# Mutating a nanobody against an HTH LytTR-type domain

The starting design is a nanobody that sits against the strands and adjoining loops of an HTH LytTR-type domain-containing protein from Cytophagales. All structures and outcomes here are computed, and none has been measured.

Target: MPAPPHDQHLFVKVNKKMVRVNFEELLFIEAMSDYSVLVLDKQKLIVYSTLKSLEERLPESFSARVHRSYIVNTRRIDVVEDHMLAFSKHEVPVSKSYQEGFYRRLRGI

Starting nanobody: QVQLQESGGGLVQAGGSLRLSCAASGRISTFNLMGWYRQAPGKERELVATISSGGYTRYADSVRGRFTIARDNAKNTVYLQMNSLNPEDTAVYYCNALDTNINSPRNKLYWGQGTQVTVSS

Predicted starting complex, target first:
């Protein structure tokens, strides 16, 4: 049995504090300069981690790398249109090299 | 439009000091993170130091103990005090500022145009 959604989380270091991030609150992660910004429902967290490192800590069942600068929570996508993913008011592009794998995965759901 | 302008670069002898400043202008709010990066010819840009709006700092190992980052939130200005400079510190220094306001649909990262720092032996 998969764990209930509220039991799925990770801890990230934000300003020297370990902060719990519940996966159900996570919309997407954007790499910016030497850090990544975790965009949640009600906050944004700046962490000094690469997308590669963060990707290894996220379950494949709900997360996908869609761009060299973006990892998304596939269960929080509101709309898919013209290779753009909408998350409430945010938009995230799916770059060409990631499109085939991403859409295959979407159809296999 | 937000614009970042660096100042304080120049030529200095090894062992000397410089203080860089970067002021933000335009329509701005307090930035969540401000920082300094540098790029020497033929090398990738690298982090030098960052400082959050709450005052938390991070330094590259190569500059720890020699450089100090500080910010004035009221002026939206970030500073880099560089002491005990050596020739390996020669680079173009760029400031940046990150706006991750929760009410904005996009995270916004702004870069300055850079200021040259040259350390002679």

Numbering runs sequentially along each chain, without an antibody scheme. The binder's CDR3 makes most of the contacts. Its L98, T100 and L109 cover a largely nonpolar patch formed by target M32, Y35, V37 and I46, while residues 101 to 105 form backbone hydrogen bonds with target K44, K89 and H90. Binder N107 hydrogen-bonds to target E30 and K44.

In CDR1, L33 rests against target Y35 and I46. In CDR2, T50 and R58 meet target Y48, and Y56 meets target N15. Framework Y37 reaches target S33 and D34. Every mutation is made in the binder, on the current lead, which is initially this design.

## S104G

After S104G, the binder is predicted to hold the target more tightly than the starting design does. CDR3 position 104 loses its backbone hydrogen bond to target K44, but binder T50 switches its hydrogen bond from target Y48 to Y35, and binder T100 gains target I46. Glycine's flexibility may let the binder settle differently, though the contacts do not establish this. The mutant becomes the current lead.

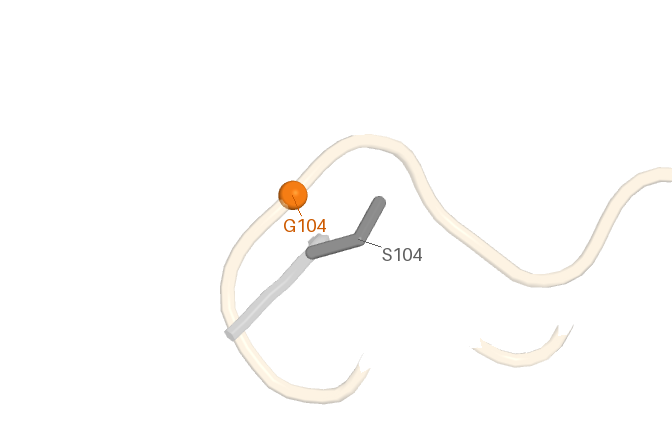
S104G is shown with no target residue near enough to draw; close-ups color the old side chain gray, the new one orange and target residues blue. Dashes in these pictures mark polar contacts in a single prediction; the text follows the consensus of the predictions, so the two can differ.

## Y56D+R58Y

Computationally, Y56D+R58Y binds less well than the current lead. In CDR2, the short aspartate keeps target N15 but loses K16, which the lead's tyrosine also reaches. The new Y58 still meets target Y48, while binder T50 loses its hydrogen bond to target Y35. Either mutation could be responsible, and neither is kept.

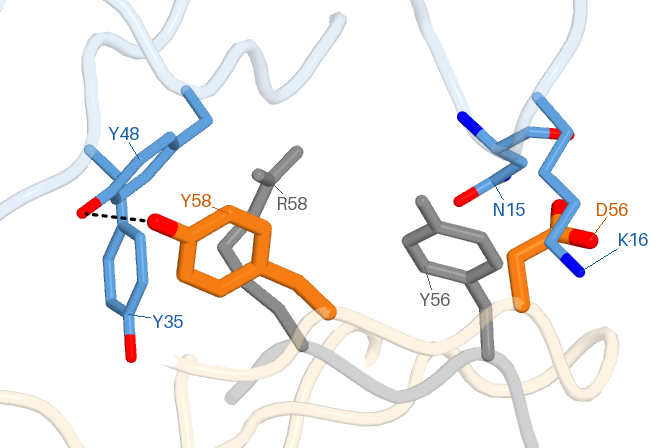
Y56D+R58Y is shown with target N15, K16, Y35 and Y48.

## T50N+R58P+N96T

If T50N+R58P+N96T is introduced, binding is expected to weaken. Asparagine only grazes target Y35, where threonine offered both a hydrogen bond and close packing. Proline gives up target Y48, and CDR3 position 96 loses a marginal contact with target S33. Loosening CDR2 from both tyrosines is a plausible cause. The lead stands.

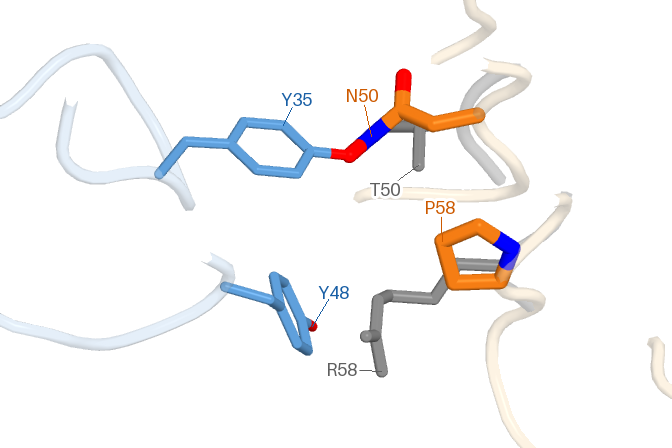
T50N and R58P are shown with target Y35 and Y48.

## S52K+T100E

Predicted binding under S52K+T100E is severely impaired. The mutant has no reliable placement, so its contacts cannot be read. In the lead, CDR2's S52 brushes target N15, and T100 lies against target V37 and I46. A charge beside those nonpolar residues could be costly, but so could the longer lysine. Both are discarded.

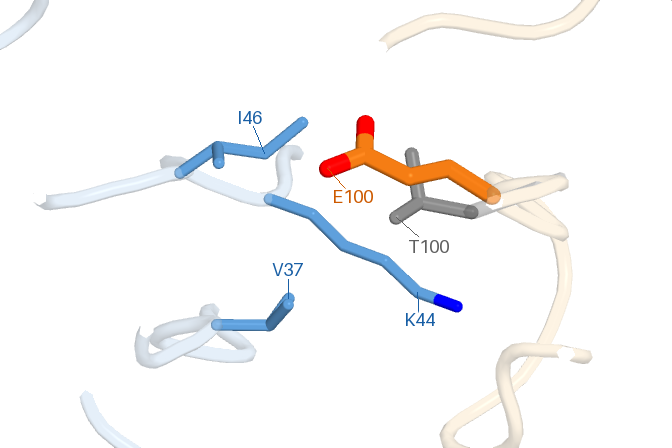
T100E is overlaid on the lead's pose, with target V37, K44 and I46.

## Y56D+N101S

After Y56D+N101S, the binder is predicted to hold on more loosely than the current lead. Serine retains the hydrogen bond to target K44, as a backbone interaction allows. Aspartate again keeps target N15 and loses K16. Its presence in two weaker mutants casts suspicion on it, without isolating it. The pair is dropped.

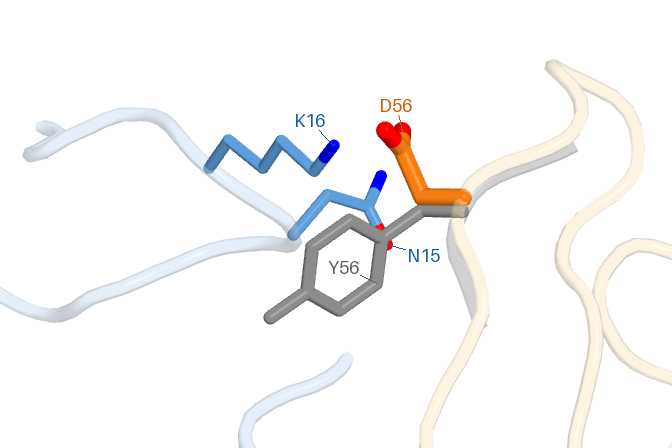
Y56D is shown with target N15 and K16.

## Y56Q+N96Y

Computationally, Y56Q+N96Y binds comparably to the current lead. Glutamine also loses target K16, so that loss need not weaken a design overall. Tyrosine at 96 turns a faint touch on target S33 into a firm contact and hydrogen-bonds to the backbone of target M32. Gain and loss may cancel, or both may be minor. The lead is unchanged.

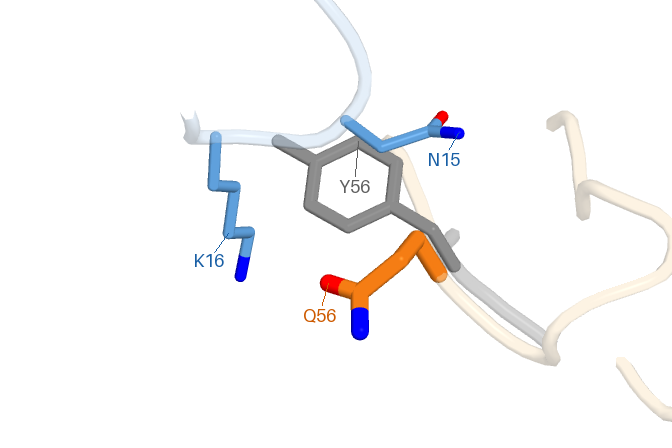
Y56Q is shown with target N15 and K16.

## R58G+I102Q+N107W

If R58G+I102Q+N107W is introduced, binding is expected to weaken sharply. No dependable pose emerges. Glycine removes the side chain that met target Y48, and glutamine replaces an isoleucine that only skims the target in this lead. Tryptophan may be too bulky to reproduce N107's hydrogen bonds to target E30 and K44. The effects cannot be separated, and nothing carries forward.

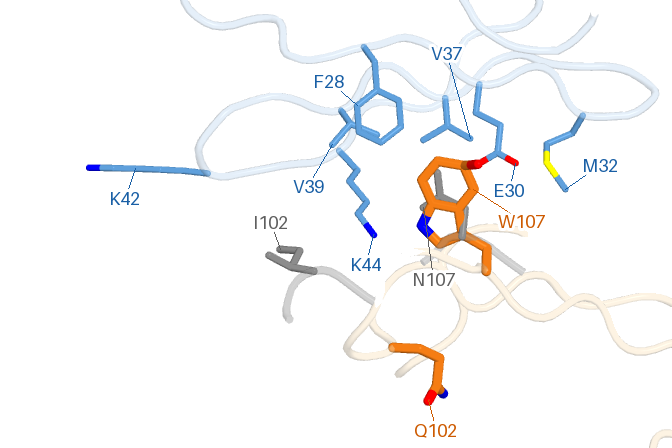
N107W and I102Q are shown with target F28, E30, M32, V37, V39, K42 and K44.

## L33Y+R58W

Modelled binding under L33Y+R58W is greatly impaired. Yet the new tyrosine keeps target Y35, adds I46 and hydrogen-bonds to N15, while tryptophan still meets target Y48. The contacts do not explain the result, a reminder that more contacts need not mean a better fit. The lead stays.

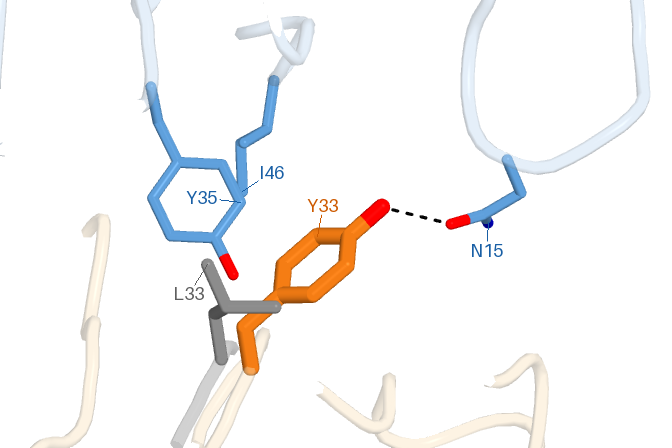
L33Y is shown with target N15, Y35 and I46.

## L98N+I102L

After L98N+I102L, the binder is predicted to hold on far more loosely than the current lead. Its position on the target becomes uncertain. Binder L98 had rested against target M32 and I46, nonpolar partners poorly suited to an amide. That looks more disruptive than swapping the lightly engaged I102 for its isomer, although neither is tested alone. Both are dropped.

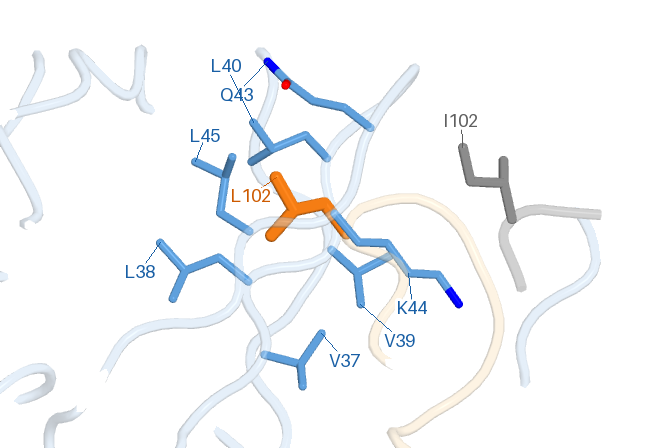
I102L is overlaid on the lead's pose, with target V37, L38, V39, L40, Q43, K44 and L45.

## L98Y+T100S

Computationally, L98Y+T100S binds much less well than the current lead. No convincing complex forms. Tyrosine brings a rigid ring to leucine's place beside target M32 and I46, and serine removes a methyl group beside target V37 and I46. This patch may need the right shape as well as nonpolar surface. Neither mutation is kept.

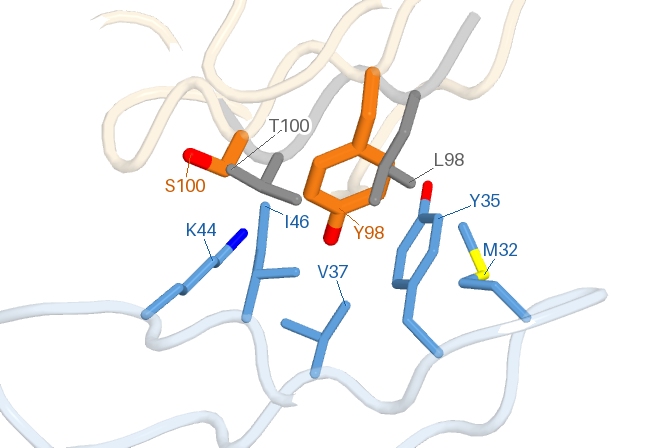
L98Y+T100S is shown with target M32, Y35, V37, K44 and I46.

## P105S+L109Q

If P105S+L109Q is introduced, binding is expected to improve. Position 105, out of steady contact in the lead, now meets target K89 and forms a backbone hydrogen bond with H90. Glutamine keeps leucine's contact with target M32 and hydrogen-bonds to target S33, as binder Y37 loses its own bond there. A long side chain with a polar tip seems suited to these mixed neighbors, though either mutation could supply the gain. Both join S104G in the new lead.

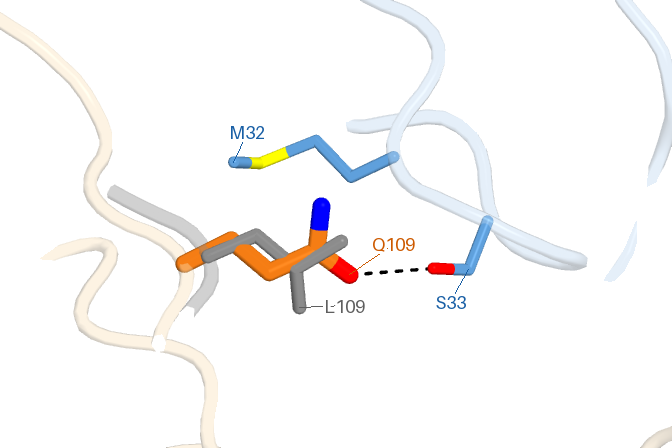
L109Q is shown with target M32 and S33.

## R58M+G104R

Predicted binding under R58M+G104R is preserved. Methionine meets target Y48 as arginine did, and R104 restores the backbone hydrogen bond to target K44. Length and flexibility may matter more than charge at 58, unless the second mutation is masking a cost. The lead is retained.

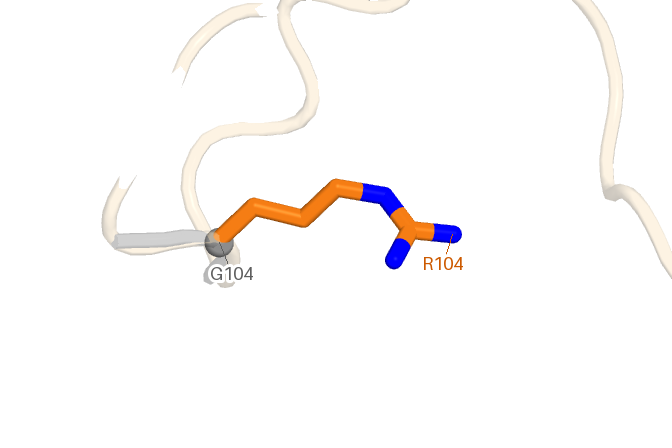
G104R is shown with no target residue near enough to draw.

## R58H

After R58H, the binder is predicted to hold on far more loosely than the current lead. Here a single mutation is responsible. Histidine still touches target Y48, but binder T50 leaves target Y35 and hydrogen-bonds to Y48, as it did at the start. A long, flexible residue at 58 may help position CDR2 against Y35, which would fit the result with methionine. Arginine stays.

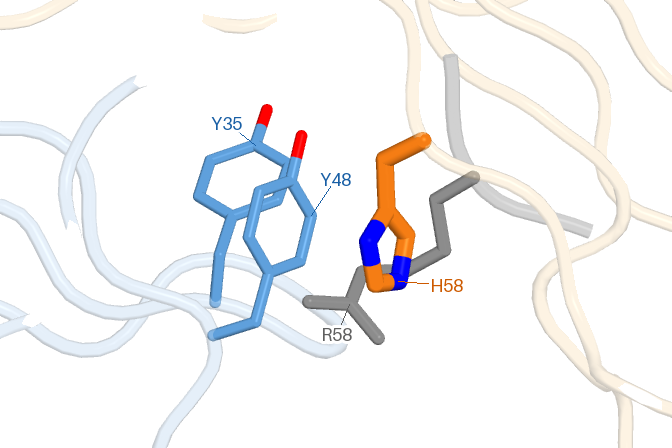
R58H is shown with target Y35 and Y48.

## L33H+R58T

Computationally, L33H+R58T binds much less well than the current lead. The model cannot place it with confidence. A polar ring replaces the leucine lying against target Y35 and I46, and a short, branched residue replaces the arginine beside target Y48. Either could spoil the fit, and both are discarded.

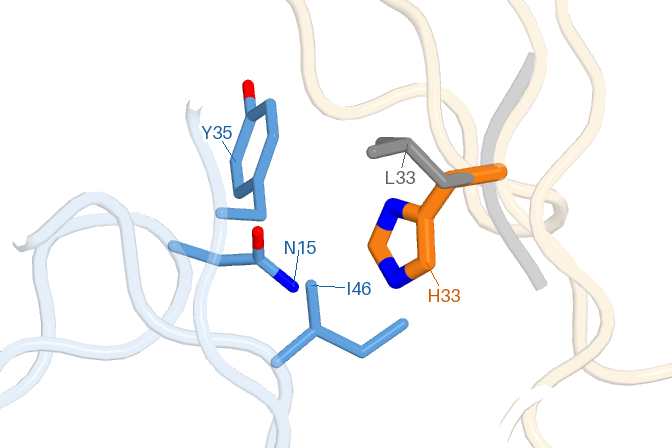
L33H is overlaid on the lead's pose, with target N15, Y35 and I46.

## T100V+G104S+S105P

If T100V+G104S+S105P is introduced, binding is expected to improve. Valine keeps threonine's contacts with target V37 and I46 while exchanging a hydroxyl for a methyl, which should suit those nonpolar partners. The other two mutations restore starting residues: S104 makes its backbone hydrogen bond to target K44, and P105 maintains the contacts with target K89 and H90. Binder N32 also gains target I46, and framework L47 gains target Y35. Valine is an appealing explanation, but is not isolated. This mutant becomes the lead.

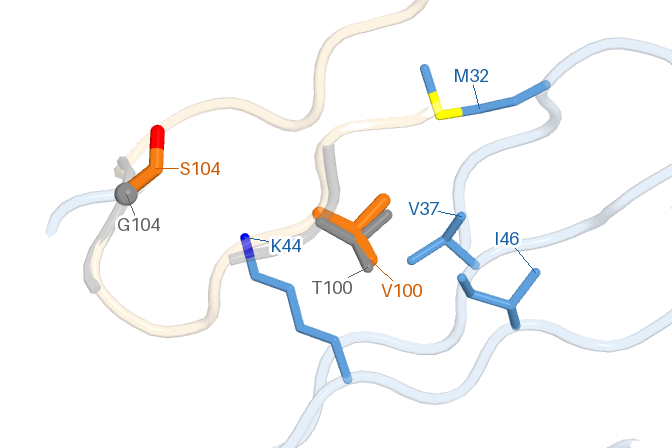
T100V and G104S are shown with target M32, V37, K44 and I46.

## N107Y

Predicted binding under N107Y is severely impaired. This mutation alone leaves the binder without a credible pose. Asparagine hydrogen-bonds to both target E30 and K44 while touching M32, and a large ring probably cannot match that geometry. The tryptophan mutant fits the same reading. Asparagine stays.

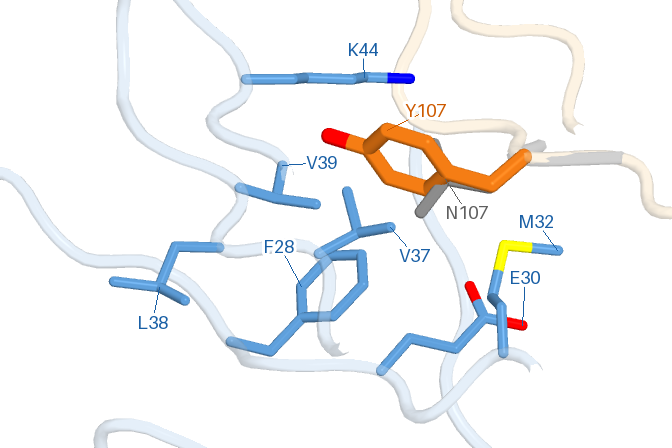
N107Y is overlaid on the lead's pose, with target F28, E30, M32, V37, L38, V39 and K44.

## R58V+S104D

After R58V+S104D, the binder is predicted to hold on far more loosely than the current lead. Valine retains target Y48 and aspartate retains the backbone bond to target K44, while binder L47 loses target Y35. These modest shifts do not explain so large a drop, although shortening residue 58 fits the earlier pattern. Neither mutation is kept.

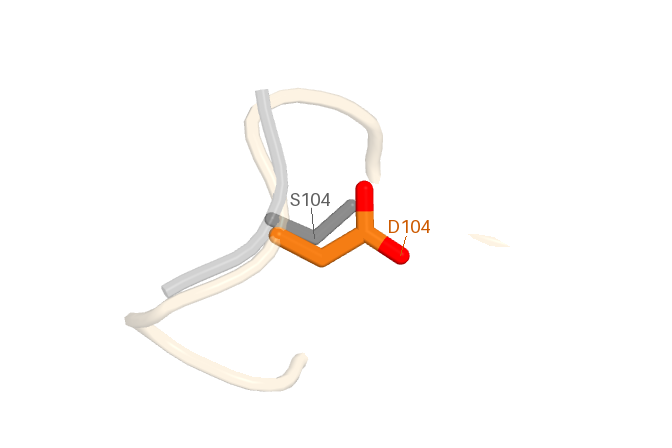
S104D is shown with no target residue near enough to draw.

## L33S+S52L

Computationally, L33S+S52L binds much less well than the current lead. Serine loses target I46 and only grazes Y35, and leucine at 52 makes just faint contact with target N15 and Y35. Binder L47 also leaves target Y35. Reduced nonpolar cover over that ring is a likely cause. The lead stands.

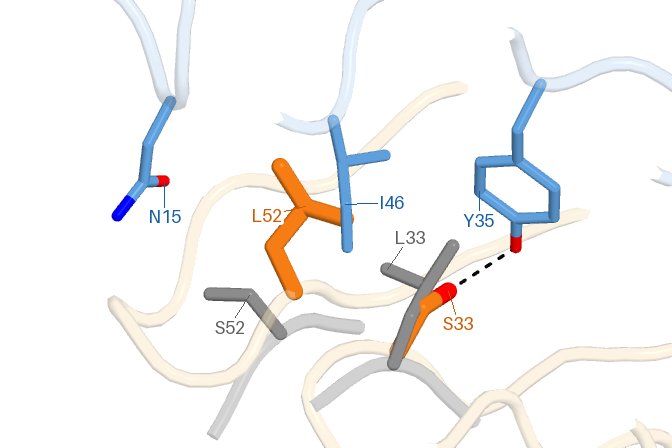
L33S+S52L is shown with target N15, Y35 and I46.

## The resulting design

The best design is the lead produced by T100V+G104S+S105P. It is predicted to bind far better than the start, with a confidently modelled interface. Because positions 104 and 105 have reverted, its only net mutations are T100V+L109Q.

Final nanobody: QVQLQESGGGLVQAGGSLRLSCAASGRISTFNLMGWYRQAPGKERELVATISSGGYTRYADSVRGRFTIARDNAKNTVYLQMNSLNPEDTAVYYCNALDVNINSPRNKQYWGQGTQVTVSS

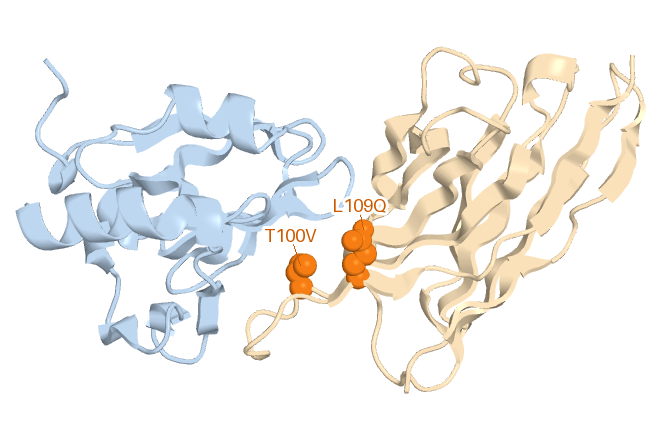
The whole final complex is shown with the target pale blue, the binder pale orange and side chains that differ from the start as orange spheres.

## What this target wants from a binder

The predictions favor moderately sized aliphatic side chains over target M32, Y35, V37 and I46: leucine at binder positions 33 and 98, and valine at 100. Around that patch they favor well-fitted polar groups, with binder T50 bonding to target Y35, N107 to target E30 and K44, and Q109 to target S33.

Beside target Y48, they favor a long, flexible residue at 58, either arginine or possibly methionine. CDR3 residues 101 to 105 hold target K44, K89 and H90 largely through backbone bonds, and more than one side chain is accommodated at 104 and 105.

The clearest changes to avoid are R58H and N107Y, each strongly unfavorable alone in the predictions. Combined mutations also argue, less directly, against other rings or short residues at 58, aspartate at 56, glutamate or serine at 100, and polar or aromatic replacements for the leucines at 33 and 98.